The target was a DUF6979 family protein from Edwardsiella. Its site was a stretch of helices and adjoining loops with both hydrophobic and charged side chains, and the starting design was a 67-residue minibinder with two helices.

Target sequence: MGLYAKAALIAYDSLCSYSIEPLAAWQSAMEEVTENVSVQRKGCPRVTFLALVYGGYLKGIASHPYLWRVGVLHDRAIDGAKYLLENVECDAKKLGDYLGYNDKQGSYDILLMLMRSDILVYPSE

Starting binder: SEEIERIYEEAKARVRFLREILLRLLDDDDDDDDDDDDAYRFVSRQYKEASRYLIIVNRYRELQQNQ

All structures and binding effects described here were computed, not measured. Each candidate was built on the template, the best design up to that point, and compared with it.

The first candidate was Ile55Ala, in the binder's second helix, where isoleucine rested against target Ser19 and Ile20. Predicted affinity stood level with the template's, and the change was not kept. Alanine only grazed those residues, while binder Ser51 gained a hydrogen bond to the backbone of target Glu21. The larger side chain seemed dispensable.

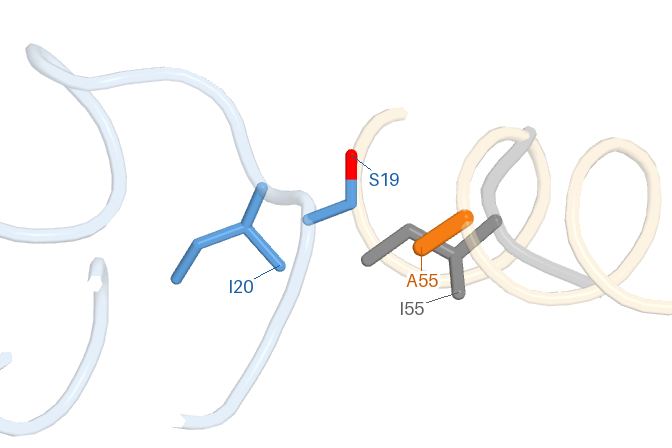
Ile55Ala beside target Ser19 and Ile20, with the old side chain gray, the new one orange and target residues blue. Only one of the repeated predictions is pictured each time, with dashes for its possible hydrogen bonds; a bond that most other predictions lack is treated as absent in the text.

Next came Leu22Lys/Asp28Lys/Asp36Ser/Tyr47Thr. Binder Leu22 lay against target Leu23, Asp28 brushed target Arg41, and Asp36 had no steady partner. Tyr47 hydrogen-bonded to target Glu21 and covered target Leu23 and Ala24. Versus the template, this candidate was predicted to bind worse, and it was dropped. No reliable bound structure emerged. Losing the tyrosine ring or adding charge beside a leucine could have been responsible.

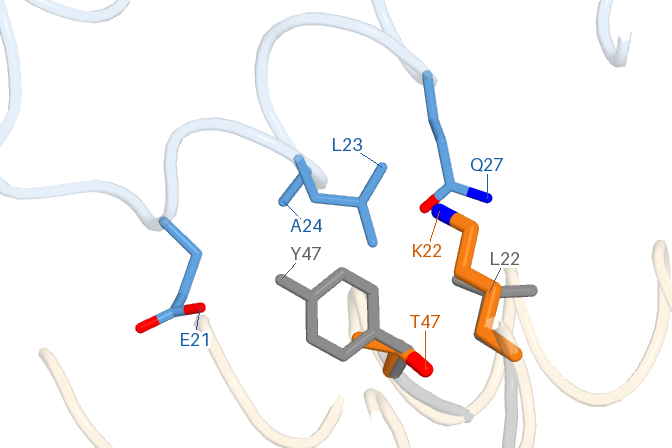
Tyr47Thr and Leu22Lys laid onto the earlier pose, near target Glu21, Leu23, Ala24 and Gln27.

Ser44Asn/Lys48Arg altered two second-helix residues: the serine hydrogen-bonded to target Gln27, and the lysine formed a salt bridge with target Glu31. In modelled binding, the pair made the binder far superior, and it became the template. Asn44 bonded to both Gln27 and Glu31, while Arg48 kept the bridge and leaned on target Ser28. Binder Tyr40 also gained a hydrogen bond to target Gln40. Longer side chains with more hydrogen-bonding groups probably suited this polar patch, though their shares could not be separated.

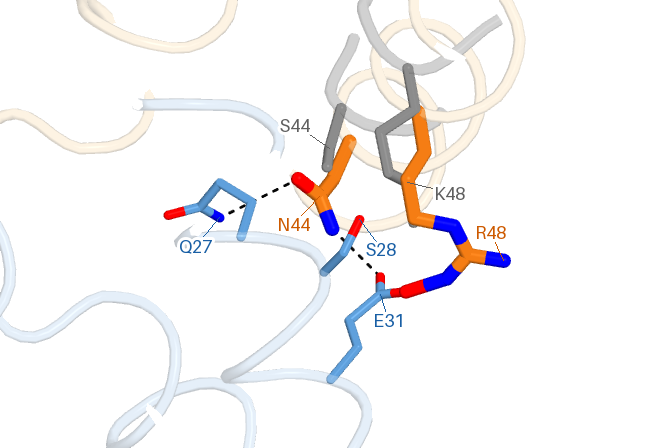
Ser44Asn and Lys48Arg with target Gln27, Ser28 and Glu31.

Leu26Phe replaced a first-helix leucine nestled against target Arg41 and Arg46. Computed affinity fell far below the template's, and the leucine stayed. Phenylalanine touched only Arg46, the binder shifted, and its Tyr40 lost hold of target Gln40. The rigid ring apparently did not fit the leucine's space.

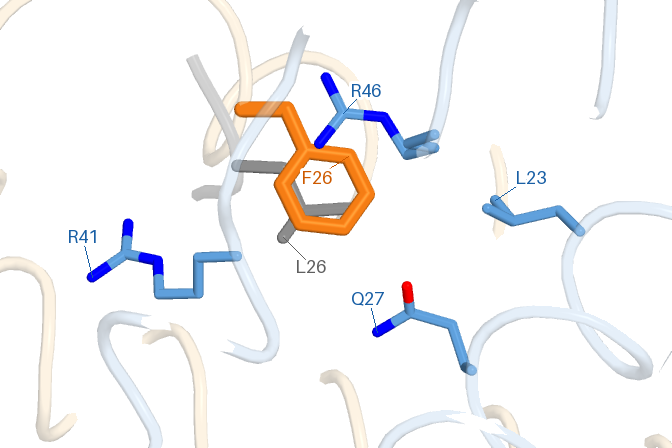
Leu26Phe among target Leu23, Gln27, Arg41 and Arg46.

In Leu23Met/Asp36Ser, the binder's leucine had packed against target Leu23 and Trp68, and its aspartate had skimmed target Arg41. This candidate was predicted to bind better than the template and replaced it. Methionine kept both hydrophobic partners, Ser36 hydrogen-bonded to target Arg41, and binder Arg19 now reached Trp68. Either methionine's flexibility or the new bond may have helped.

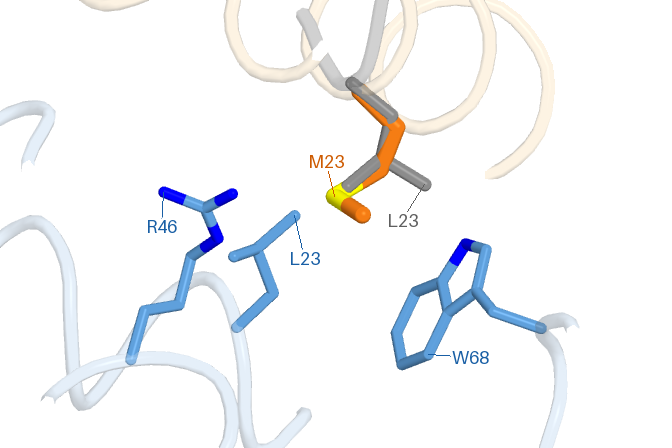
Leu23Met with target Leu23, Arg46 and Trp68.

Arg52Phe changed a second-helix residue with no lasting target contact. In terms of binding, it presumably made the binder superior to the template, and it was carried forward. The ring settled on target Ile20, so this single change likely worked by covering exposed hydrophobic surface.

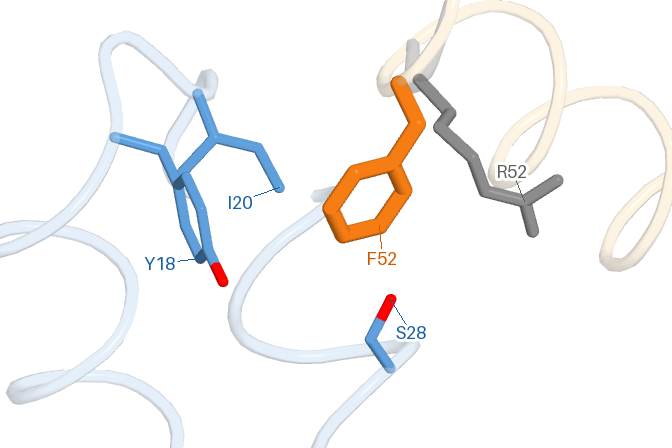
Arg52Phe near target Tyr18, Ile20 and Ser28.

Arg41Lys/Gln64Leu involved binder Arg41, which lay on target Val37, and Gln64, which had no regular partner. Expected affinity was about level with the template's, and neither change was kept. Lysine still lay on Val37, probably through a similar hydrocarbon stem, and Leu64 remained uninvolved.

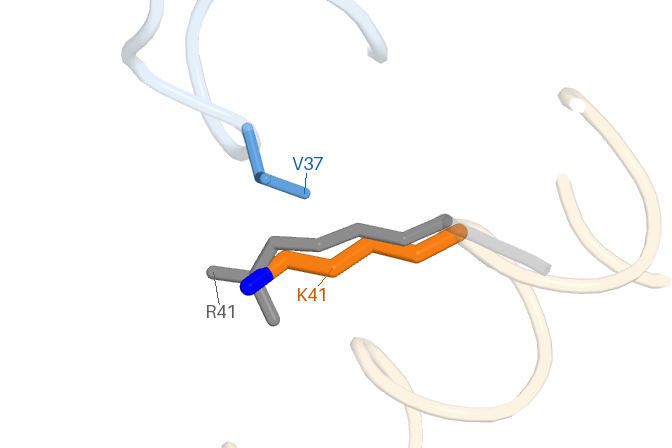
Binder Arg41Lys beside target Val37.

Ser36Glu/Arg48Asn replaced a serine that by now only brushed target Arg41, and the arginine paired with target Glu31. Versus the template, it was predicted to bind worse and was set aside. Glu36 formed a salt bridge with target Arg41, while Asn48 made just a hydrogen bond to Glu31. The new bridge may not have repaid the lost one.

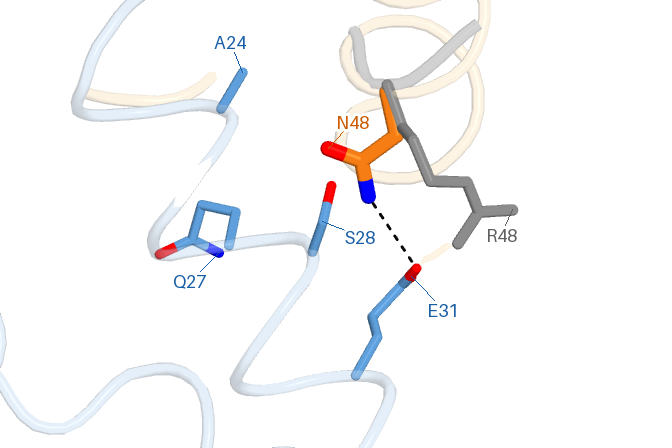
Arg48Asn with target Ala24, Gln27, Ser28 and Glu31.

Tyr40Thr/Arg48Asn changed the same arginine along with binder Tyr40, which hydrogen-bonded to target Gln27 and Gln40 and lay across target Val37 and Arg41. The modelled binder was far inferior to the template and was discarded. It could not be placed with confidence. Threonine was probably too short to span the tyrosine's partners, compounding the loss of the arginine.

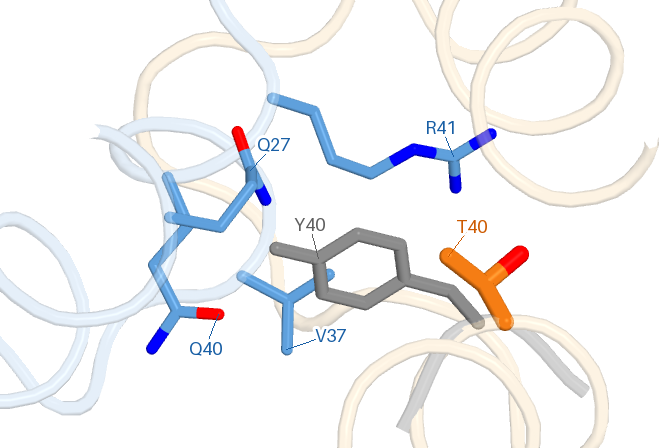
Tyr40Thr laid onto the earlier pose, with target Gln27, Val37, Gln40 and Arg41.

In Met23Glu/Arg41Lys, the methionine had contacted target Leu23 and Trp68, and the arginine target Val37. Predicted affinity stood below the template's, so both original residues stayed. Lys41 retained its contact, but Glu23 hardly reached target Leu23, and binder Arg19 lost target Leu67 and Trp68. Since the lysine had been tolerated earlier, a charge on the hydrophobic patch was the likelier cause.

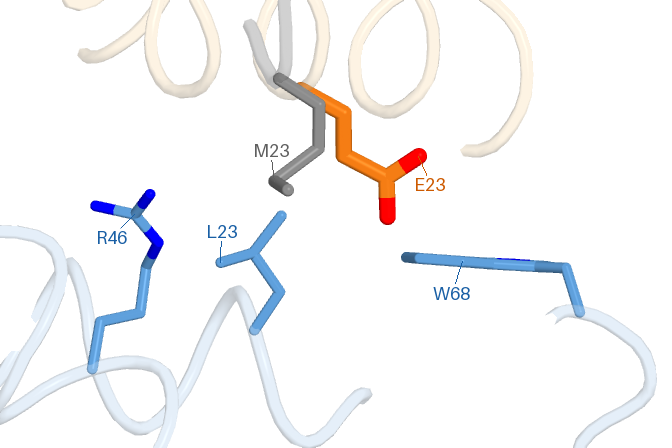
Met23Glu near target Leu23, Arg46 and Trp68.

Ile55Ala was then tried on the current template, where the isoleucine touched target Tyr18 and Ile20. It was predicted to bind about equally well and was not adopted. Alanine made only glancing contacts, but binder Phe52 picked up Tyr18, perhaps compensating.

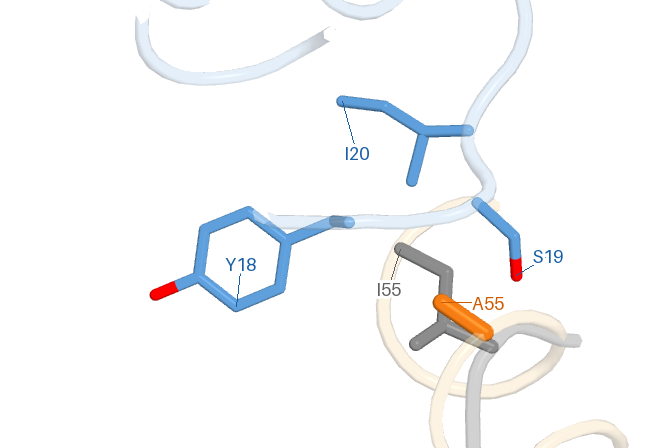
Ile55Ala with target Tyr18, Ser19 and Ile20.

Arg19Val/Leu26Trp/Asp37Leu/Arg59Lys followed. Binder Arg19 formed a salt bridge with target Glu21 and lay along target Leu23, Leu67 and Trp68. Leu26 sat against target Arg41 and Arg46, Asp37 touched target Val37 and paired with target Arg41, and Arg59 grazed target Ser17 and Tyr18. In computed binding this candidate was far inferior, and the template stood. No dependable pose was found. Tryptophan may have crowded the site, and valine could hardly replace Arg19's reach or charge, but neither was isolated.

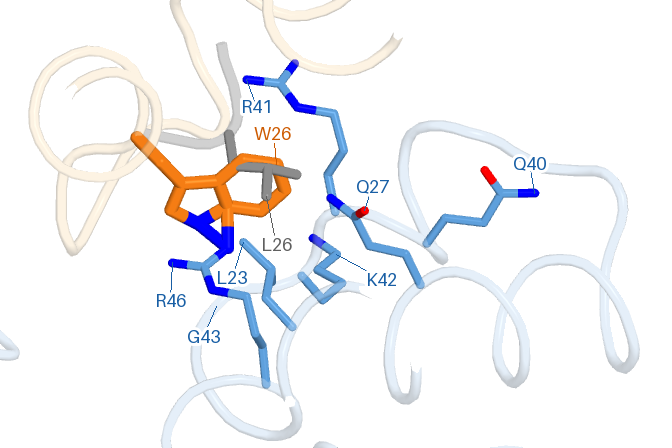
Leu26Trp among target residues including Leu23, Gln27, Arg41 and Arg46.

Arg48Asn/Phe52Asp replaced the binder's partners for target Glu31 and Ile20, respectively. Predicted affinity lay far below the template's, and the candidate was dropped. Its placement was uncertain. Removing a salt bridge while setting a carboxylate by a hydrophobic residue plausibly weakened two neighboring anchors.

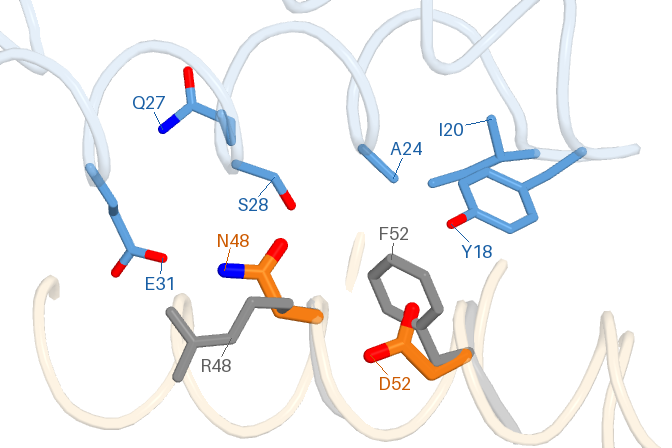
Arg48Asn and Phe52Asp laid onto the earlier pose, near target Ile20, Ser28 and Glu31.

In Asp28Gln/Asp37Val/Ser51Ala/Ile55Ala, binder Asp28 had lacked a steady contact, while Asp37 had touched target Val37 and bridged to target Arg41. Ser51 had skimmed target Ala24, and Ile55 had rested on target Tyr18 and Ile20. Versus the template, the set was predicted to bind better, and all four changes were kept. Gln28 made a backbone hydrogen bond with target Arg41, the new valine met target Val37 without the bridge, Ala51 packed against Ile20, and Ala55 lost contact. Better hydrophobic matching may have contributed. Ile55Ala alone had been neutral, which pointed to the other three changes.

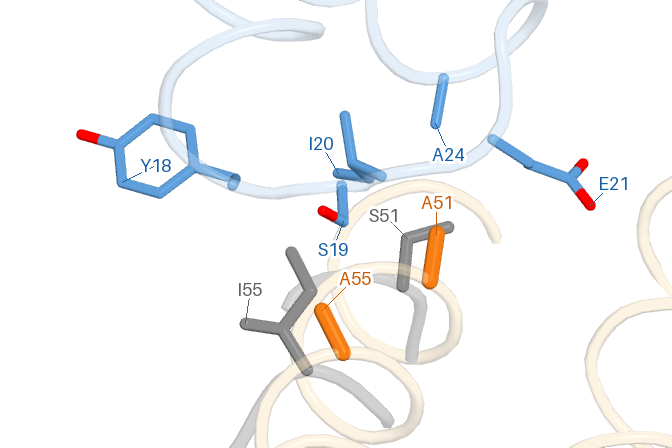
Ser51Ala and Ile55Ala near target Tyr18, Ile20, Glu21 and Ala24.

Leu26Gly/Gln28Asp altered the leucine against target Arg41 and Arg46 and the glutamine bonded to that same Arg41. It presumably made the binder far inferior in binding, and it was not kept. Both new residues made only faint contact, and binder Tyr40 lost target Gln40. Glycine likely left a gap and may have loosened the helix.

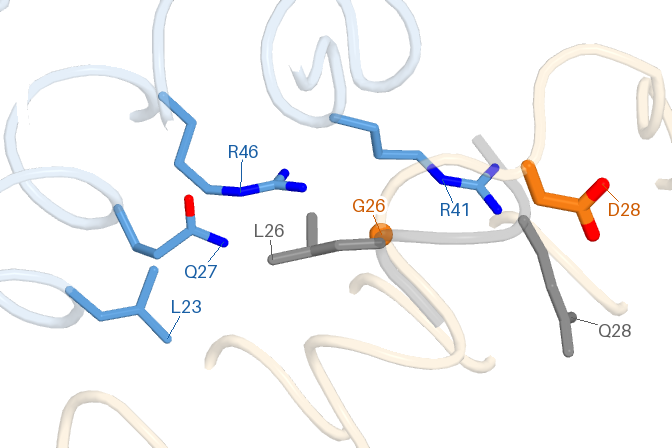
Leu26Gly and Gln28Asp with target Leu23, Gln27, Arg41 and Arg46.

Leu26Met/Arg41Glu changed that leucine again, plus the binder arginine on target Val37. Modelled affinity stood far below the template's, which was retained. Met26 touched target Leu23 and Arg46 but no longer target Arg41. Binder Glu41 formed a salt bridge with that arginine, yet the backbone hydrogen bonds to it at binder Leu25 and Gln28 disappeared. Either change could have disturbed this region.

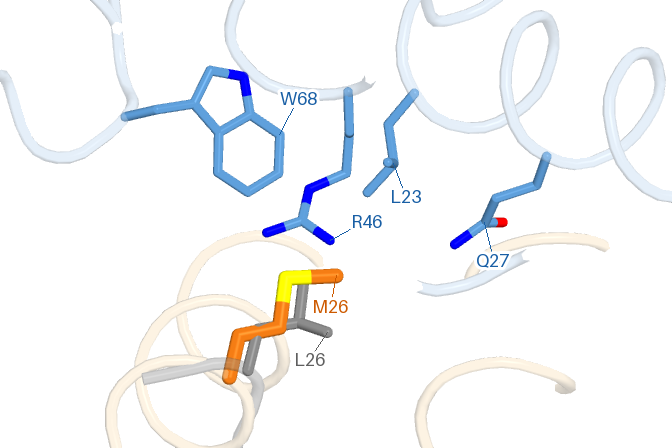
Leu26Met, with the old binder laid onto the new pose, near target Leu23, Gln27, Arg46 and Trp68.

Tyr60Ile changed a second-helix residue with no stable target contact. It was predicted to bind about as well as the template and was not taken up. Isoleucine found no partner either, consistent with a position outside the interface.

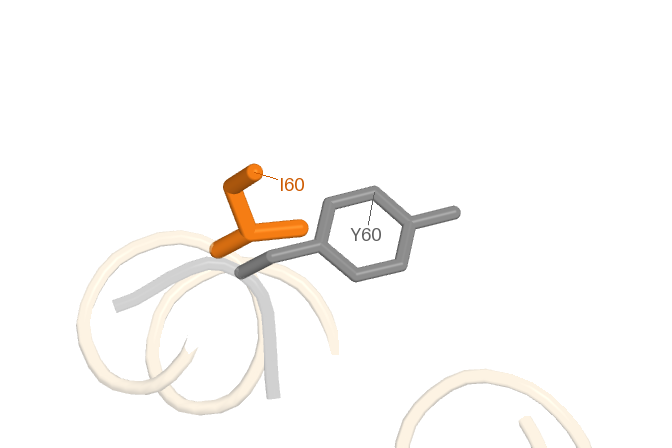
Tyr60Ile, with no target residue close enough to draw.

The best design overall carried Leu23Met/Asp28Gln/Asp36Ser/Asp37Val/Ser44Asn/Lys48Arg/Ser51Ala/Arg52Phe/Ile55Ala. It was predicted to bind far better than the start, with a confidently modelled interface.

Final binder: SEEIERIYEEAKARVRFLREILMRLLDQDDDDDDDSVDAYRFVNRQYREAAFYLAIVNRYRELQQNQ

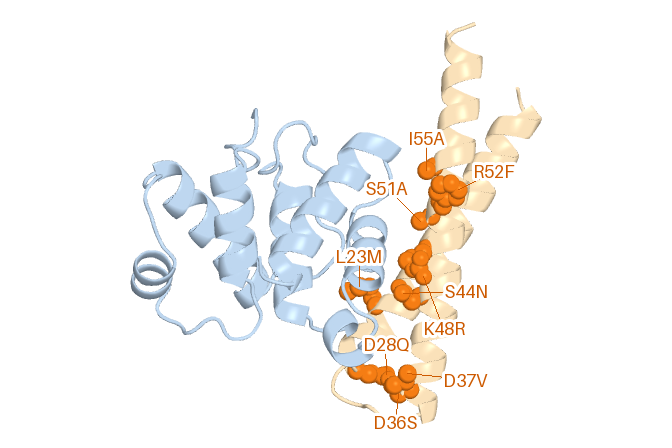
The final complex, with the target pale blue, the binder pale orange and side chains that differ from the start as orange spheres.

On the binder's first helix, the predictions favored Arg19 pairing with target Glu21, and a hydrophobic residue such as Met23 against target Leu23 and Trp68. They also favored Leu26 against target Arg41 and Arg46, with backbone hydrogen bonds to that Arg41 nearby. On the second helix, they favored Tyr40 and Tyr47 for combined packing and hydrogen bonding, and Asn44 and Arg48 facing target Gln27 and Glu31. Small Ser36, Val37 and Ala51 belonged to improving combinations. Phe52 helped on its own, although its contact with target Ile20 was not evident in the final model. Binder positions 55, 60 and 64 tolerated the changes tried.

The predictions argued against replacing binder Leu26, shortening the two interface tyrosines or Arg48, and placing acids at binder positions 23 or 52, though among these only Leu26Phe was tested alone. Neither candidate that added a salt bridge to target Arg41 while giving up established contacts was predicted to bind better.